The starting design is a 75-residue minibinder that lays two helices against a hemerythrin-like domain-containing protein from Ferruginibacter. All structures and binding changes here are computed predictions rather than measurements.

Target: MKPFYDLTEDENNQLLLLPVYVSLQALSDGDIDKNALEAAVRFAHTKTFSCDPLLIPFYQAVDENFADTLERVFEQLPEDKIARKHIIEKELQLIGQIVSKLNQQYVHIIHQSMQSFGEHVAKAQNSVLATFVLPMPLPRLNI

Starting design: MKKTIEELIKELQRVGQEMEDLRSLFKEDYKENKKNGGSEPNKDEMIKAFLEYFIYLFGKFFKLFIDIIILIFLN

Helix 1 of the binder makes most of the contacts. Its L22, L25 and F26 cover a target patch that includes F43, T46, F49 and S50, flanked by salt bridges from binder E18 to target R42 and from binder D29 to target K47. Helix 2 adds packing around target F49 and S50. Mutations always refer to the binder, and each design is built on and compared with the incumbent, the best design so far.

N42→Q, in helix 2, is predicted to strengthen binding. The asparagine only grazes target P53, whereas the longer glutamine packs against it. The pose also shifts, giving binder N36 a hydrogen bond to target Q112 and costing some packing on target F49 and S50, so the benefit may extend beyond the side chain itself. This becomes the incumbent.

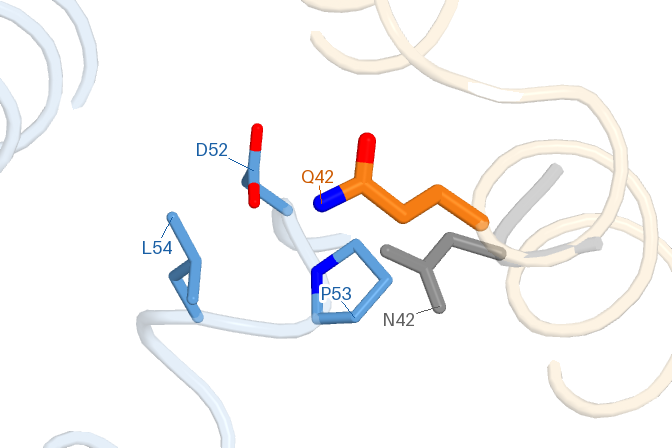
N42→Q near target D52, P53 and L54, with the old binder laid onto the new pose; the old side chain is gray, the new one orange and target residues blue. In every panel, a dashed line is a polar contact in that particular model; the text goes by what most predictions agree on, which may be fewer bonds.

Y30→H, in helix 1, is predicted to weaken binding sharply, and the binder can no longer be placed with confidence. The tyrosine has no consistent target contact, so the contacts do not explain the loss.

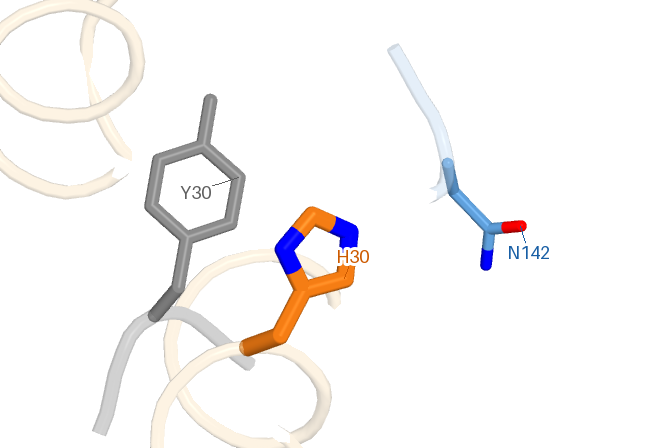
Y30→H with target N142.

N36→L gives a poorer predicted binder. This helix 1 asparagine hydrogen-bonds to target H108 and Q112, while leucine packs on target I109 instead. The nonpolar contact apparently does not repay the lost hydrogen bonds.

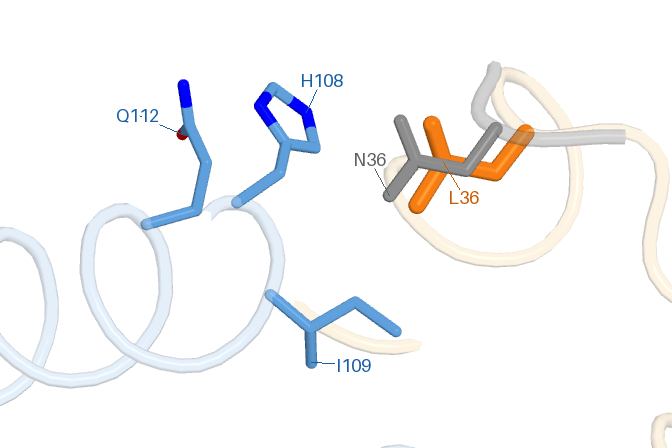
N36→L beside target H108, I109 and Q112.

A49→I is predicted to be advantageous. Alanine on helix 2 hardly reaches target F49, but isoleucine packs against the ring. The added hydrophobic contact seems to outweigh a lost hydrogen bond between binder E32 and target Q112. The mutation joins Q42 in the incumbent.

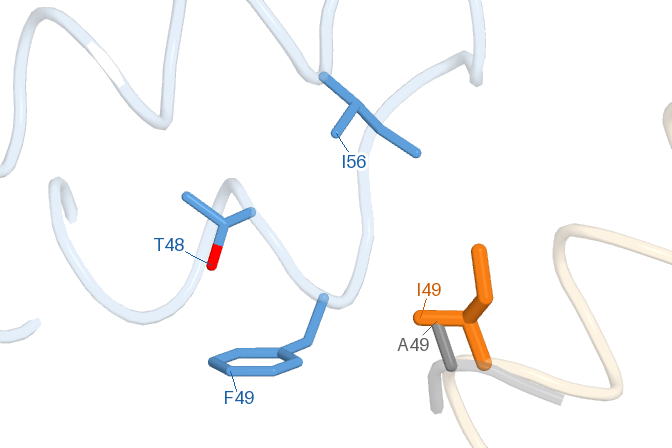
A49→I near target T48, F49 and I56.

L25→I/E32→H/N36→Q/M46→H is a far poorer predicted binder, with no reliable pose. In the incumbent, L25 nestles among target F43, T46, K47 and H120, E32 and N36 engage target Q112, and M46 rests on target D52 and P53. A β-branched isoleucine may fit the leucine's site badly, but any of the four mutations could be responsible.

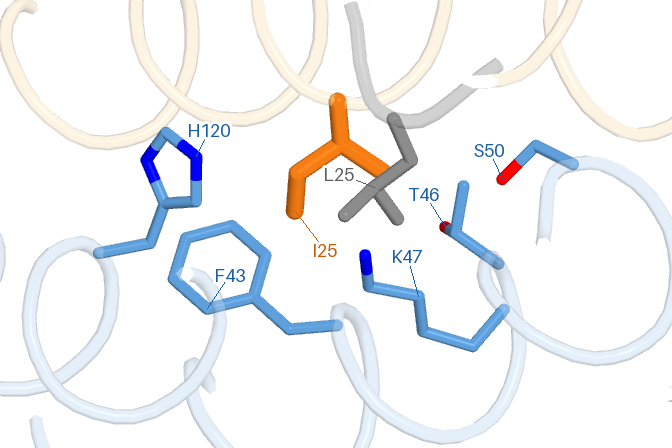
L25→I among target F43, T46, K47, S50 and H120.

E32→Q is predicted to be severely damaging and leaves the binding mode uncertain. The helix 1 glutamate lies against target Q112 without a salt bridge. Glutamine removes the charge but keeps nearly the same shape, and that one contact does not account for so large an effect.

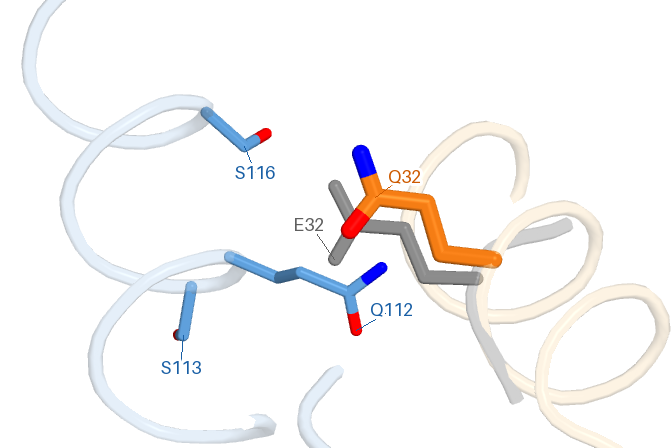
E32→Q, laid onto the earlier pose, near target Q112, S113 and S116.

With D29→S, predicted binding weakens greatly and no dependable pose emerges. The aspartate forms a salt bridge with target K47 and hydrogen-bonds to target S50 and the C51 backbone. Serine, shorter and neutral, probably cannot sustain this network.

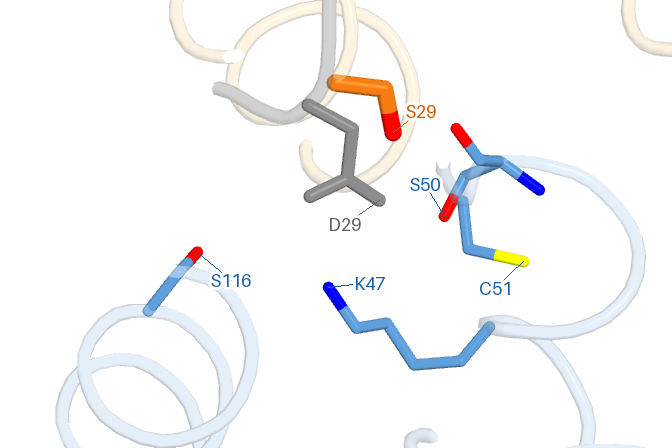
D29→S, laid onto the earlier pose, near target K47, S50, C51 and S116.

I5→L/D21→E/Y30→H is also a much poorer predicted binder, again without a trustworthy pose. Of these helix 1 residues, only D21 steadily touches the target, pairing with its R42 and packing on its F43. Since Y30→H is very damaging alone, the other two mutations cannot be judged here.

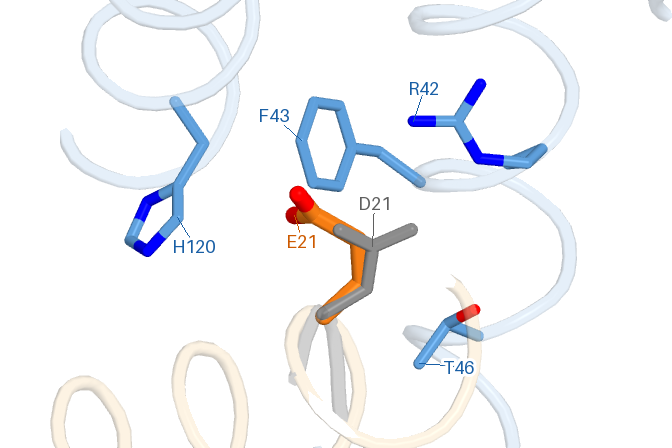
D21→E, laid onto the earlier pose, near target R42, F43, T46 and H120.

E18→S/D21→Y/L22→H is predicted to weaken binding drastically, leaving the placement unresolved. E18 only brushes target H45 in the incumbent. The likelier costs are the loss of the D21 charge opposite target R42 and a polar histidine where L22 packs on target T46 and F49, though neither is isolated.

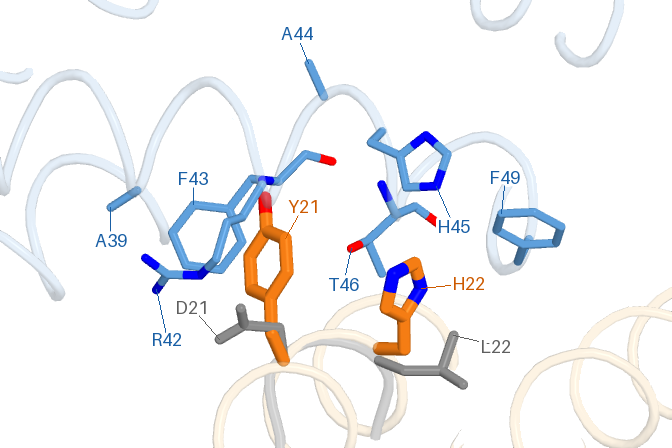
D21→Y and L22→H, laid onto the earlier pose, near target R42, F43, T46 and F49.

Q17→E/D21→Q/I49→W/Y53→W is predicted to be highly damaging, with no convincing pose. Q17 is at the fringe of target R42, and making it acidic does not rescue a design that neutralizes D21. On helix 2, I49 and Y53 both already pack on target F49, so two tryptophans may crowd that ring. These possible causes cannot be separated.

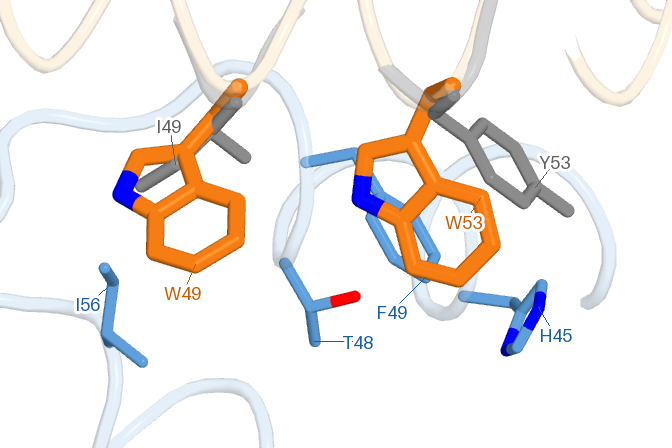
I49→W and Y53→W, laid onto the earlier pose, near target H45, T48, F49 and I56.

S24→D/E32→Q/M46→Q/F54→L is a better predicted binder. Methionine 46 only packs on target D52 and P53, whereas glutamine keeps the P53 contact, packs on C51 and hydrogen-bonds to the target backbone at S50 and C51. An amide suits the backbone groups of this helix-to-loop turn, making it a plausible but unproven source of the gain. Binder position 24 gives up its hydrogen bond to target H120, Q32 sits loosely by target Q112, and position 54 has no regular contact before or after. E32→Q, so costly alone, is evidently tolerated in this company. All four mutations enter the incumbent.

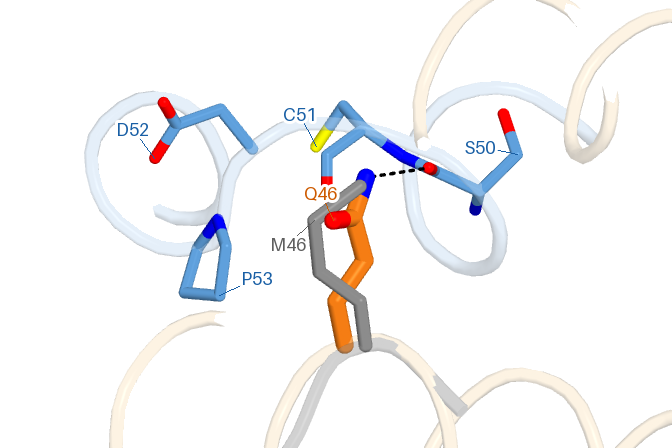
M46→Q beside target S50, C51, D52 and P53.

L12→Y/E28→D/F65→Y is predicted to weaken binding. Positions 12 and 65 previously have no stable contact; now Y12 hydrogen-bonds to the backbone of target M136 and Y65 skims the same loop. Residue 28 switches its hydrogen bond from target S116 to H120. The pose moves, and binder N36 loses target H108 while binder D29 loses its packing on target C51, which may offset the new contacts.

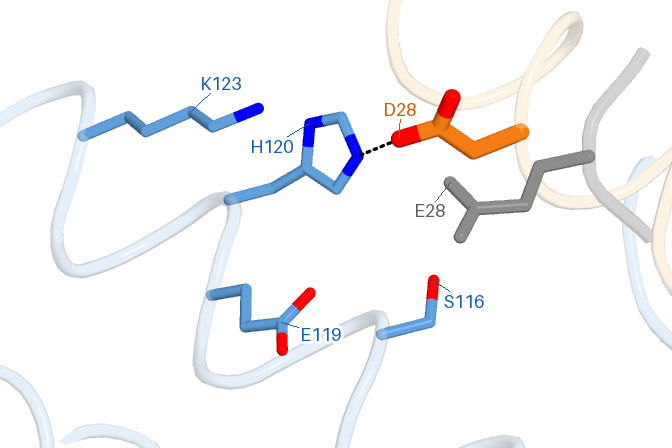
E28→D near target S116, E119, H120 and K123.

E20→L/L22→S/R23→W/E28→D, all in helix 1, yields a far poorer predicted binder. Positions 20 and 23 stay off the target, and D28 again turns to target H120 in a shifted pose. Serine 22 hydrogen-bonds to target T46 but gives up leucine's packing on target T46 and F49, a likely contributor to the drop.

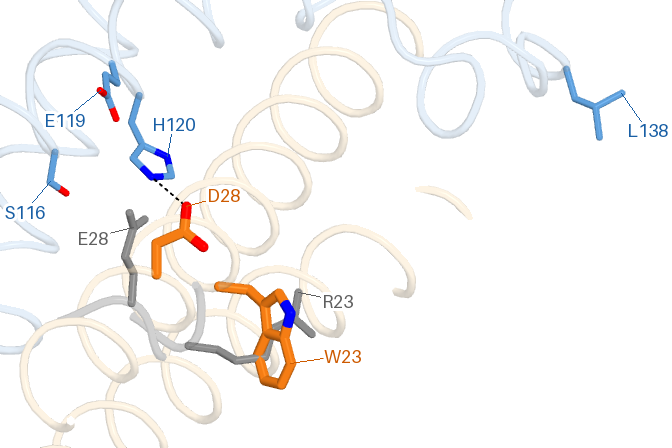
E28→D and R23→W with target S116, E119, H120 and L138.

D21→E by itself is predicted to be strongly damaging. Glutamate retains both the salt bridge to target R42 and the packing on target F43. However, the pose shifts, and binder L22 and F26 lose their packing on target T46 and S50, respectively. The extra methylene may preserve the charge pair at the expense of the neighboring fit.

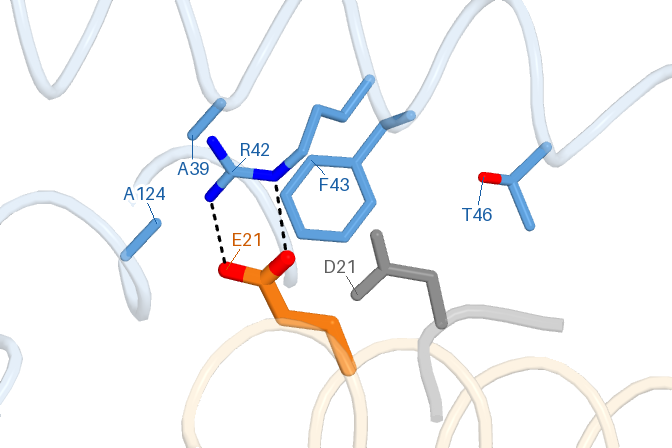
D21→E near target A39, R42, F43 and T46.

D21→K is predicted to weaken binding severely, and no credible pose remains. Lysine replaces the acidic partner of target R42 with a longer, positive side chain, presumably turning attraction into repulsion.

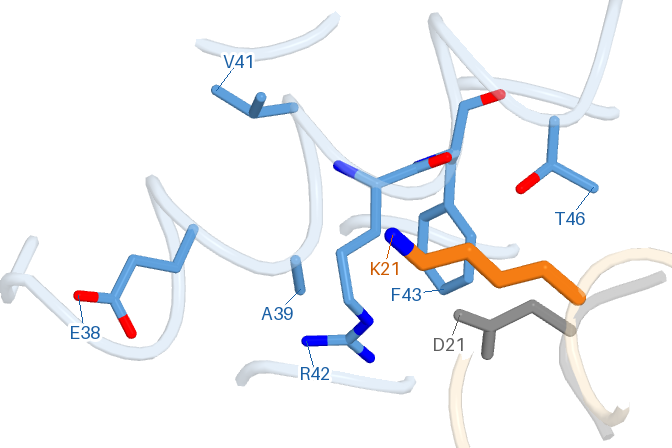
D21→K, laid onto the earlier pose, near target E38, R42, F43 and T46.

E20→I/D21→E/F65→Y is a much poorer predicted binder. Two positions gain contacts: I20 packs on target F132, and Y65 packs on target M136 and L138 and hydrogen-bonds to the P137 backbone. E21 still pairs with target R42, but the pose shifts, breaking the hydrogen bonds from binder N36 to target H108 and from binder Q42 to target D52. Given its effect alone, D21→E is the main suspect.

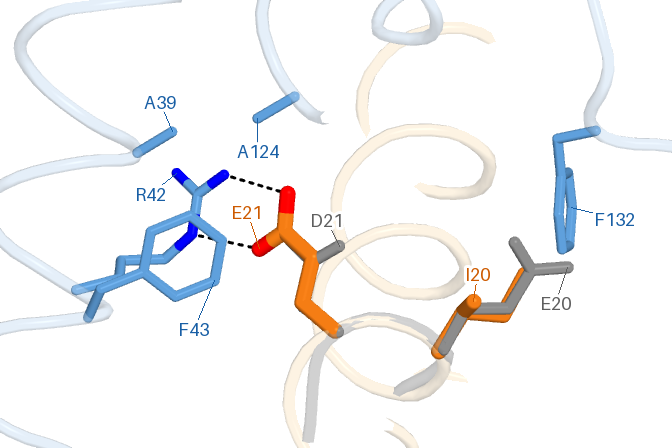
D21→E and E20→I near target R42, F43 and F132, with the old binder laid onto the new pose.

E28→D alone is predicted to be damaging. The shorter acid leaves target S116 and the like-charged E119 to hydrogen-bond with target H120. As in both earlier designs carrying this mutation, the pose shifts and the binder loses its N36 bond to target H108 and its D29 packing on target C51. That recurring displacement is the probable cost.

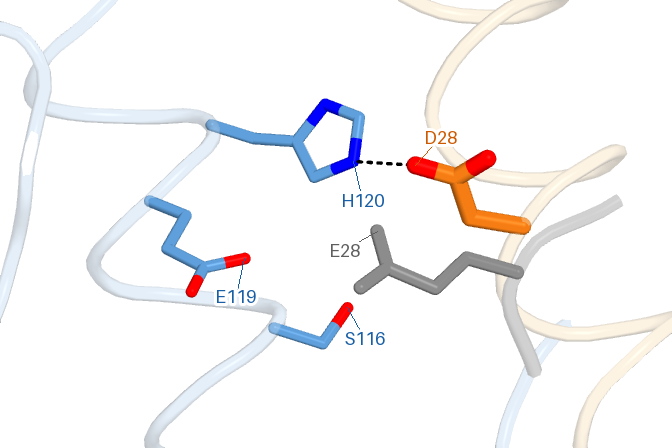
E28→D near target S116, E119 and H120.

N33→V/F65→Y/D67→L is predicted to strengthen binding. Valine on helix 1 packs on target D52, which asparagine only grazes. On helix 2, Y65 packs on target P135 and M136 where phenylalanine has no lasting contact, while position 67 stays away from the target. Binder L12 also gains packing on target L134, and binder E28 leaves target S116 and E119. Wider coverage of the hydrophobic loop may explain the gain, although no single mutation can be credited. All three are kept.

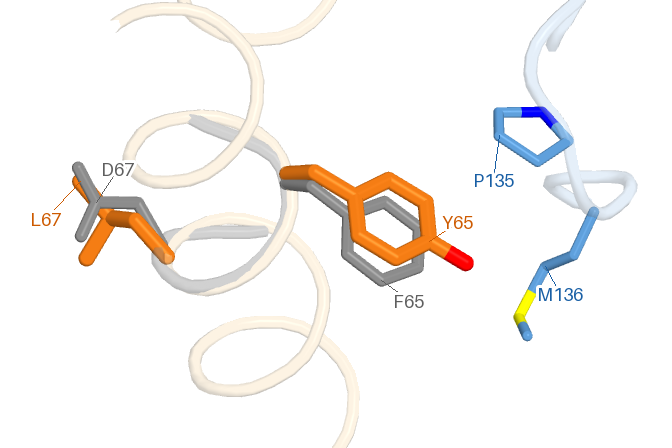
F65→Y and D67→L with target P135 and M136, and the old binder laid onto the new pose.

This last incumbent is the best design overall. It carries S24→D/E32→Q/N33→V/N42→Q/M46→Q/A49→I/F54→L/F65→Y/D67→L, has a confidently modelled interface and is a far better predicted binder than the start.

Final design: MKKTIEELIKELQRVGQEMEDLRDLFKEDYKQVKKNGGSEPQKDEQIKIFLEYLIYLFGKFFKLYILIIILIFLN

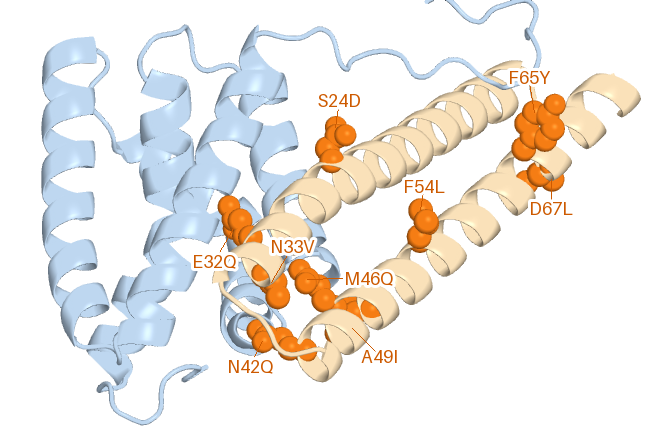
The final complex, with the target pale blue, the binder pale orange and side chains that differ from the start as orange spheres.

Against this target, the predictions favor a hydrophobic center flanked by two aspartates. Binder L22 and L25 cover target F43, T46 and F49 between them, and isoleucine at 49 improves on alanine against target F49, alongside binder Y53. Binder D21 pairs with target R42, where even glutamate fares badly, and binder D29 ties together target K47 and S50.

Around this center, the predictions favor amides: binder N36 for target H108 and Q112, and binder Q42 and, less certainly, Q46 for target S50 through P53. Nonpolar and aromatic side chains at binder 9, 12, 61 and 65 appear to suit the target loop from F132 to L141, though none is tested alone.

The changes to avoid are lengthening or reversing the acid at 21, shortening E28, replacing D29 with serine or N36 with leucine and, with less direct evidence, making L22 polar. Y30→H and an isolated E32→Q are also disfavored, for reasons the contacts do not reveal. New contacts at the edge do not appear to pay when the established interface shifts and loses its own.